Target, a YtkA-like domain-containing protein from Chloroflexota: MIRTTALFVVIGFALIGCRESAQPPTTTPEGTPQIDITVDTESTRVGDTVLIVTVTDTAGAPVDAQEIRVRADMTHAGMMPVLGQTDSGEDGRYRVPLQWSMGGSWTVTVTVVLPNGVTAEDTFDFEIES

Starting nanobody, numbered sequentially along its chain: QVQLVESGGGLVQAGGSLRLSCAASGRTSNIQFTGWFRQAPGKEREFVAVVLILFDYSDYAHSVKGRFTISRDNAKNTVYLQMNSLKPEDTAVYYCAVPQAVSAADYIAYWGQGTQVTVSS

Co-folded model of the target and the binder:
């Protein structure tokens, strides 16, 4: 029965696998989310674009978000921010329609809303050509 | 083209509340979002709040977050700004604005005439 005893110690791996908190493909537990956000844009010219938002956990696995919200601001104080949103994506990638309303320097704030309502946020800078 | 009319401004004591309305008319079917801006004497016009018309997503300037709430009544083509806990520094002319596509690549911001909000200490 030494094999049985050793197997129970090895089956501690099932408990490691049962630590399940290391496998959050769809949700982050309550508290501060542990995710990474990256953003690219299909166009850097004034007019319509799609932002490609990629959301991954600290292990690099895709994260399912309930919603991606985007607010894009120019540095000029008198400008209306531009908003974008999507509630659908695949493999942690989300396509967010957005419109660059004029050329110049933009700061894009991306908010990821997780299924439990917890949010994570990061900012990204873009230079847009007229 | 779109016409915007603000109303609901007035004089109020600090700590009070006002609700502004922005009624849109004309070619309103293309409106995707509506924003509120304000301009105090001697200052540049600044962003206050914005709401997406079809989604439950709004955002605010840092200085008003938690005190102001933007909302909409799409059946009336009207957007509201509920302003609570008003401070003297909220004194300004408040404008609503919409971007509206003129073509696939061109957008124009339409502005209302503005409504004065005065907060006395």
């Amino acid at each position: 029965m030494i094999r049985t005893t050793a197997l129970f110690v090895v089956i501690g791996f099932a408990l490691i696998g049962c630590r399940e908190s290391a496998q959050p493909p769809t949700t982050t537990p309550e508290g501060t989310p542990q995710i990474d956000i990256t953003v690219d844009t299909e166009s850097t010219r004034v007019g319509d674009t799609v932002l490609i938002v990629t959301v991954t956990d600290t292990a690099g696995a895709p994260v399912d978000a309930q919603e991606i919200r985007v607010r894009a601001d120019m540095t000029h104080a008198g400008m209306m921010p531009v908003l974008g949103q999507t509630d659908s994506g695949e493999d942690g990638r989300y396509r967010v329609p957005l419109q660059w309303s004029m050329g110049g320097s933009w700061t894009v704030t991306v908010t990821v809303v997780l299924p439990n309502g917890v949010t994570a946020e990061d900012t990204f800078d873009f230079e847009i050509e007229s | 083209q779109v016409q915007l009319v603000e109303s609901g401004g007035g004089l109020v004591q600090a700590g009070g509340s006002l609700r502004l309305s922005c009624a849109a008319s004309g070619r309103t079917s293309n409106i995707q979002f509506t924003g509120w801006f304000r301009q105090a004497p001697g200052k540049e016009r600044e962003f206050v709040a914005v709401v997406l018309i079809l989604f439950d997503y709004s955002d605010y300037a840092h200085s008003v977050k938690g005190r102001f709430t933007i909302s909409r009544d799409n059946a009336k083509n009207t957007v509201y700004l509920q302003m609570n806990s008003l401070k003297p520094e909220d004194t300004a002319v408040y404008y609503c604005a919409v971007p509206q596509a003129v073509s696939a690549a061109d957008y124009i911001a339409y502005w209302g005439q503005g409504t004065q909000v005065t907060v006395s200490s």

All structures and binding outcomes here are computed predictions, not measurements.

## Variant 1

Q: If Tyr107Asn goes into the binder, is the complex more or less stable?

A: Less stable, by prediction. This CDR3 position trades an aromatic ring for a small amide. Neither sequence docks reliably, so contacts cannot explain the result. The starting nanobody remains the parent sequence.

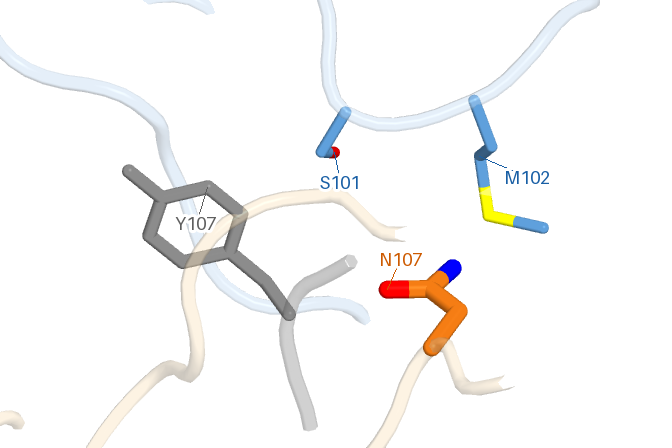
Tyr107Asn near target Ser101 and Met102, with the old binder overlaid on the new pose (old side chain gray, new orange, target residues blue). Dashes in these pictures mark polar contacts in a single prediction; only those that persist from model to model count as bonds in the text.

## Variant 2

Q: After Val51Ile + Tyr107Ser, does the binder bind more or less avidly?

A: Less avidly, the prediction suggests. CDR2 gains a little bulk and CDR3 loses a ring. Without a dependable pose the cause is unclear, and both substitutions are dropped.

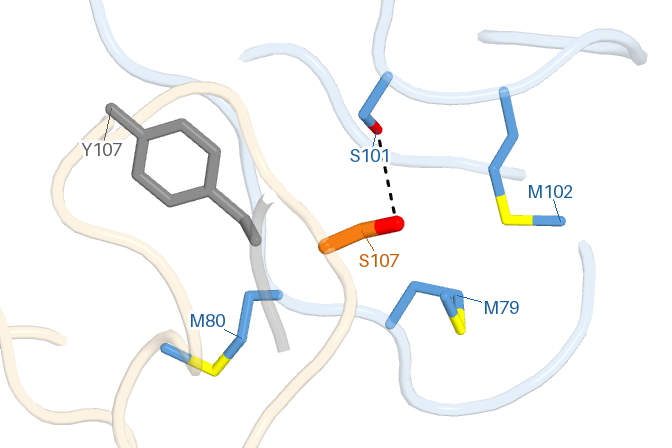
Tyr107Ser near target Met79, Met80, Ser101 and Met102, with the old binder overlaid on the new pose.

## Variant 3

Q: What is the predicted effect of Leu52Ile + Pro99Glu on binding?

A: Negative. A CDR2 side chain changes its branching, and a charge replaces a rigid CDR3 proline. The binder's placement remains uncertain, and the parent sequence stands.

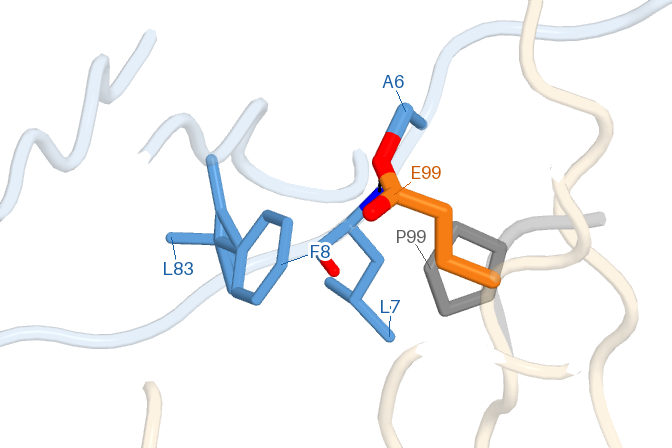
Pro99Glu near target Ala6, Leu7, Phe8 and Leu83, with the binders superimposed.

## Variant 4

Q: Would you expect Tyr57Ser + Tyr107Phe to help the binder engage?

A: No, the pair is predicted to hinder engagement and is discarded. CDR2 loses a ring and CDR3 a hydroxyl, but there are no trustworthy contacts to compare.

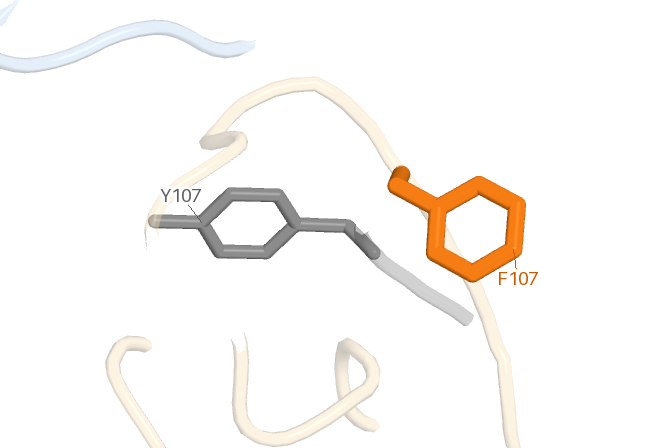
Tyr107Phe in superimposed binders, with no target residue close enough to draw.

## Variant 5

Q: Quick check on Pro99Trp + Tyr107His: gain, loss, or wash?

A: A predicted loss, so neither stays. Bulky tryptophan and the more polar histidine could reshape CDR3, though docking is too uncertain to tell.

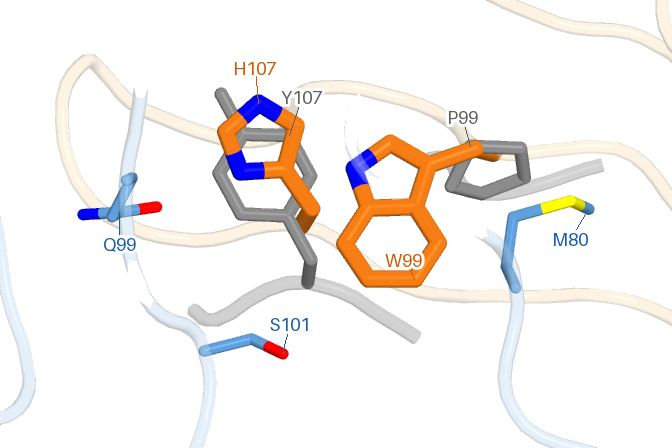
Pro99Trp + Tyr107His near target Met80, Gln99 and Ser101, with the binders superimposed.

## Variant 6

Q: With Tyr107Phe alone, is the complex more or less stable?

A: About equally stable, as computed, and still without a settled pose. The hydroxyl seems dispensable, which points to Tyr57Ser as the likely problem in variant 4. The parent sequence is unchanged.

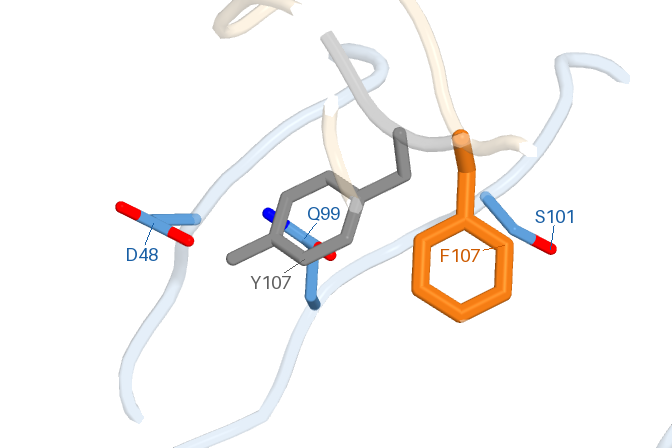
Tyr107Phe near target Asp48, Gln99 and Ser101.

## Variant 7

Q: After Tyr57Phe + Ser58Ala, is binding more or less avid?

A: More avid, by prediction, and a credible pose emerges. In CDR2, Phe57 lies against the target's strand residues Arg69, Val70, Leu83 and Gly84, while Ala58 makes no lasting contact. A ring without a hydroxyl may suit this patch better, but the substitutions are not tested separately. Both enter the parent sequence.

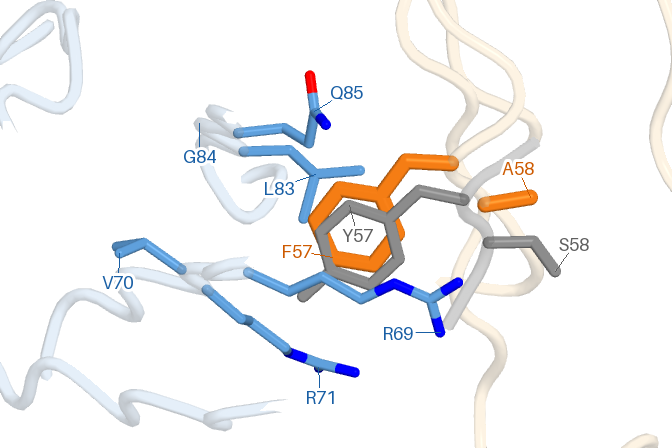
Tyr57Phe + Ser58Ala near target Arg69 to Arg71 and Leu83 to Gln85.

## Variant 8

Q: What effect does Tyr107Phe have on binding in this new background?

A: Neutral, in the prediction. Either ring rests against target Ser101, so the hydroxyl again appears to add little. The binder keeps Tyr107.

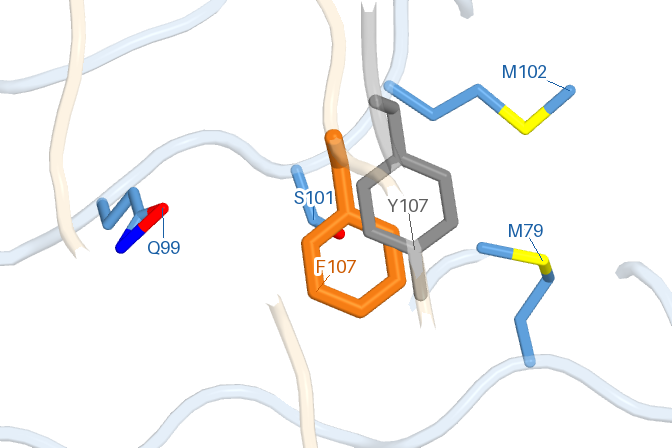
Tyr107Phe near target Met79, Gln99, Ser101 and Met102.

## Variant 9

Q: Should Phe57Gln + Ser103Thr help the binder engage?

A: No, predicted engagement suffers badly, and the pose becomes unreliable. Binder Ser103 has no steady contact to lose, whereas Phe57 covers target Arg69, Val70, Leu83 and Gly84. Replacing that ring with a flexible amide is the likelier cause. Neither substitution is kept.

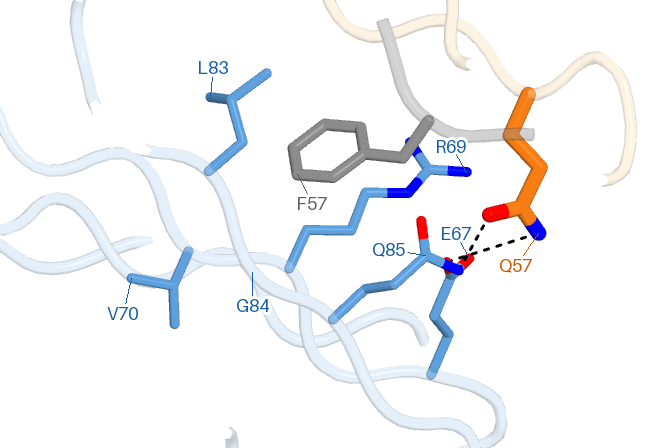
Phe57Gln near target Arg69, Val70, Leu83 and Gly84.

## Variant 10

Q: Val50Phe + Tyr107Asn: gain, loss, or wash?

A: A large predicted loss, with no convincing pose. In the parent sequence, which stands, Val50 nestles against target Met80 and Leu83, and Tyr107 meets target Ser101. Phenylalanine may crowd the first site, and Tyr107Asn is already unfavorable alone in variant 1.

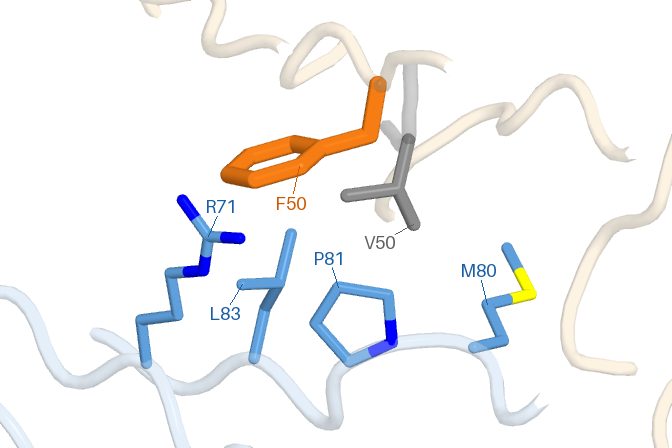
Val50Phe near target Arg71, Met80, Pro81 and Leu83.

## Variant 11

Q: If Asp59Leu + Ser103Ile go in, is the complex more or less stable?

A: Far less stable, as modelled, and docking turns uncertain. Asp59 in CDR2 forms a salt bridge with target Arg71, which uncharged leucine cannot make. That probably matters more than the change at binder position 103. Both are rejected.

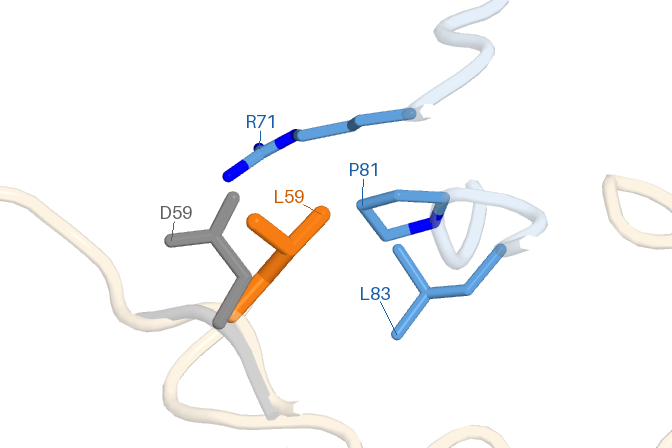
Asp59Leu near target Arg71, Pro81 and Leu83, with the variant overlaid on the earlier pose.

## Variant 12

Q: After Gly35Glu + Leu52Arg, does the binder bind more or less avidly?

A: Much less avidly, by prediction, leaving no reliable pose. Gly35 in CDR1 grazes target Met80, and Leu52 in CDR2 leans on target Leu83. Larger, charged side chains plausibly fit poorly beside these hydrophobic residues. The parent sequence stays.

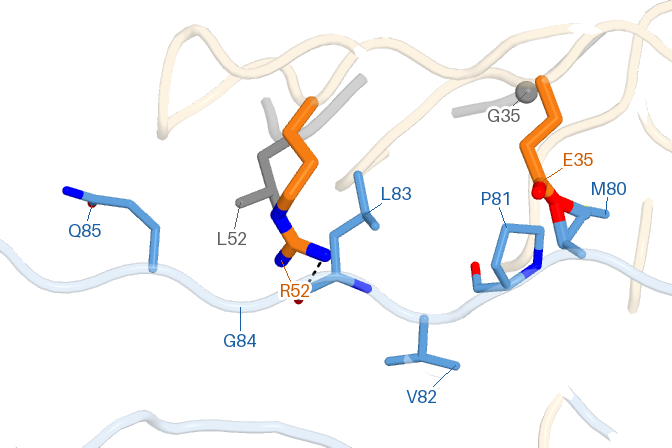
Gly35Glu + Leu52Arg near target Met80 to Gln85.

## Variant 13

Q: What is the effect of Phe33Ala + Val50Tyr on binding?

A: Strongly negative, as computed, and the placement becomes doubtful. Alanine removes the CDR1 ring that contacts target Val82, while tyrosine may overfill the space beside target Met80 and Leu83. Either could be responsible, and neither is retained.

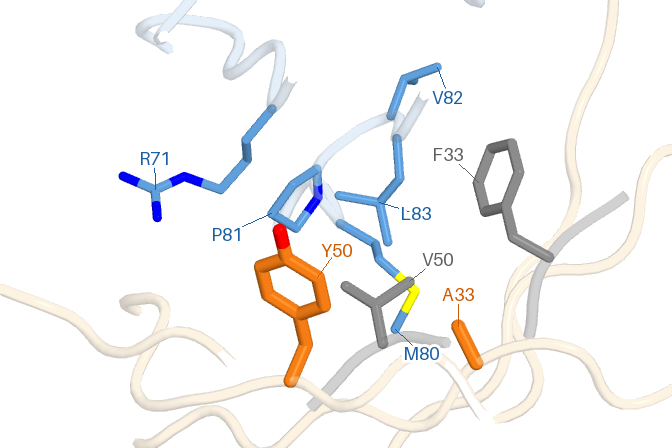
Phe33Ala + Val50Tyr near target Arg71 and Met80 to Leu83.

## Variant 14

Q: Would you expect Phe33Gln to help the binder engage?

A: Yes, it is predicted to help greatly. Where phenylalanine rests on target Val82, glutamine lies against target Met80 and hydrogen-bonds to the backbone of target Pro81 and Leu83. Its amide can both donate and accept hydrogen bonds, which likely suits this exposed backbone. The backbone of binder Ala104 also gains a hydrogen bond to target Ser130. Gln33 joins the parent sequence.

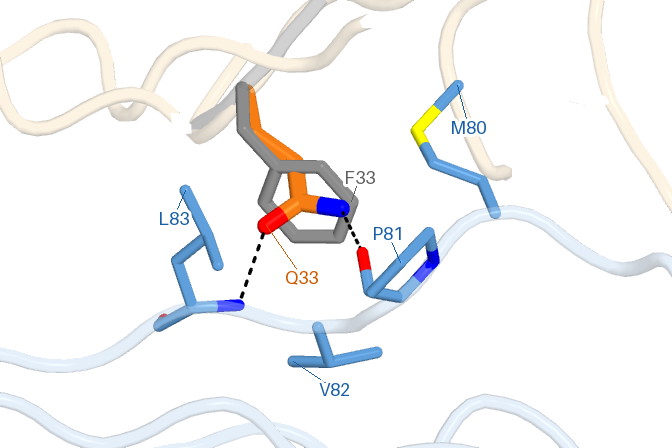
Phe33Gln near target Met80, Pro81, Val82 and Leu83.

## Variant 15

Q: Quick check on Val50Leu + Phe57Tyr: gain, loss, or wash?

A: A large predicted loss. Leu50 keeps target Leu83 but trades Met80 for Pro81, and binder Gln33 also loses its contact with target Met80. Tyr57 keeps target Arg69 and Leu83 and hydrogen-bonds to the Val70 backbone, but gives up Gly84 and Gln85. The added bulk may disturb more packing than that bond repays. Both are dropped.

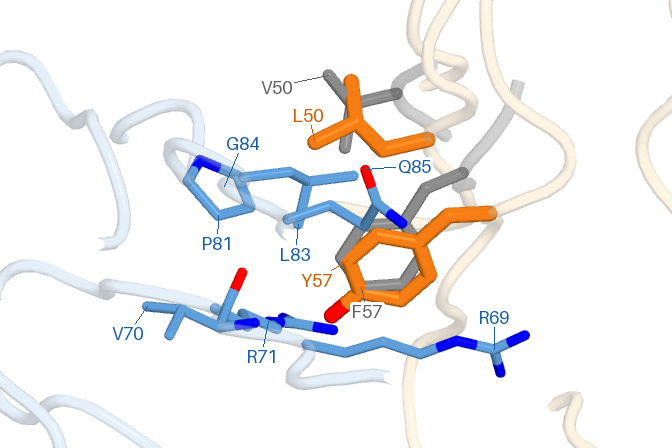
Val50Leu + Phe57Tyr near target Arg69, Val70, Pro81 and Leu83.

## Variant 16

Q: With Thr34Ser + Tyr107Phe, is the complex more or less stable?

A: About equally stable, by prediction. Binder position 34 only brushes target Met80 either way. Phe107 keeps target Ser101 and exchanges Met79 for Val46 and Gln99. Meanwhile, binder Ala101 loses contact with target Gln99, and binder Ala104 loses its bond to target Ser130. These shifts may cancel, and the parent sequence stands.

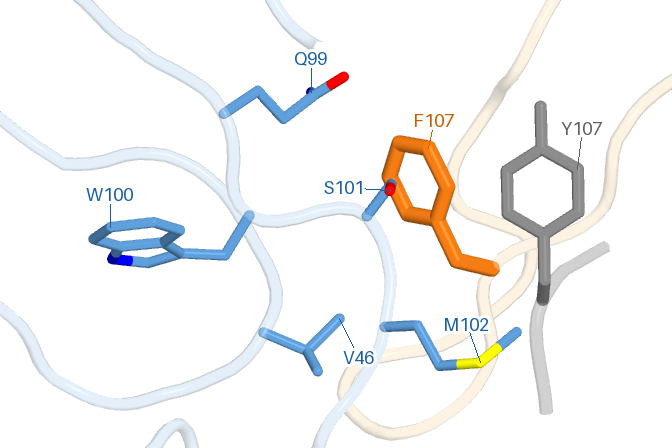
Tyr107Phe near target Val46, Gln99 and Ser101, with the binders superimposed.

## Variant 17

Q: After Gln33Tyr, is binding more or less avid?

A: Far less avid, as modelled. Tyrosine contacts target Val82 and Leu83 and still bonds to the Leu83 backbone, but loses the Pro81 bond and Met80 packing. The bond from binder Ala104 to target Ser130 also disappears. A bulky phenol apparently cannot replace the slender amide, so Gln33 stays.

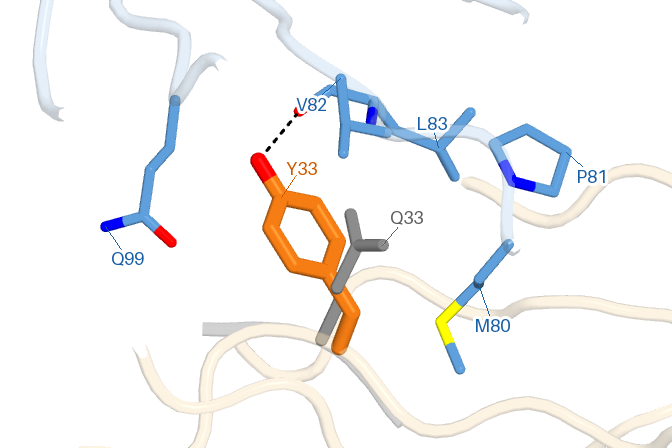
Gln33Tyr near target Met80 to Leu83 and Gln99.

## Variant 18

Q: How does Phe55Thr + Ala105Thr affect predicted binding?

A: Positive. In CDR2, Phe55 sits against target Gln85, which Thr55 only skims. In CDR3, position 105 lightly touches target Met102 and Ser130 before and after. These contacts do not explain the gain or show which substitution supplies it. Both are carried forward.

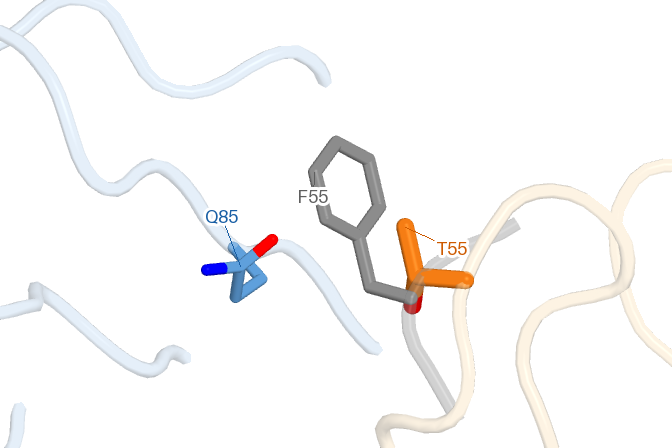
Phe55Thr near target Gln85.

## What the predictions favor

The best design carries Phe33Gln + Phe55Thr + Tyr57Phe + Ser58Ala + Ala105Thr. It has a confidently modelled interface and is predicted to bind far better than the start.

Final sequence: QVQLVESGGGLVQAGGSLRLSCAASGRTSNIQQTGWFRQAPGKEREFVAVVLILTDFADYAHSVKGRFTISRDNAKNTVYLQMNSLKPEDTAVYYCAVPQAVSATDYIAYWGQGTQVTVSS

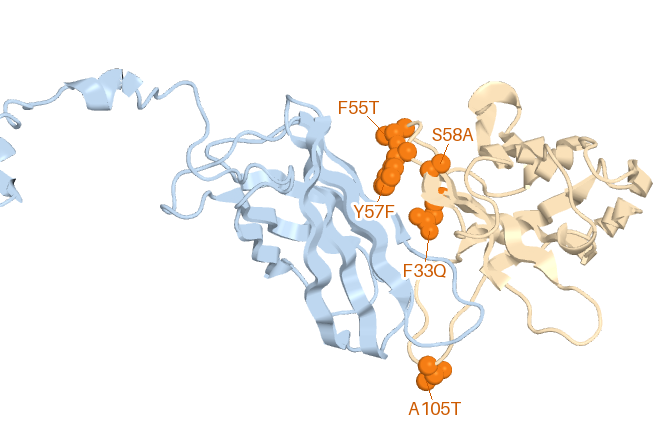
The final complex, with the target pale blue, the binder pale orange and side chains that differ from the start as orange spheres.

The interface centers on target Gly78 to Gln85. Binder framework residues Phe37 and Phe47, with Pro99 and Tyr107 of CDR3, cover the target loop from Gly78 to Pro81, while binder Gln32 hydrogen-bonds to target Asp48.

The clearest preference is for glutamine at binder position 33, bonding to the target backbone where aromatic rings fare much worse. Position 107 accepts tyrosine or phenylalanine. Paired substitutions, which give less direct evidence, favor compact valine at 50, hydrophobic leucine at 52 and phenylalanine at 57, all around target Leu83, plus aspartate at 59 facing target Arg71. The predictions argue against enlarging binder position 50, charging 35 and 52, putting polar groups at 57, or removing the acid at 59, the proline at 99 or the ring at 107.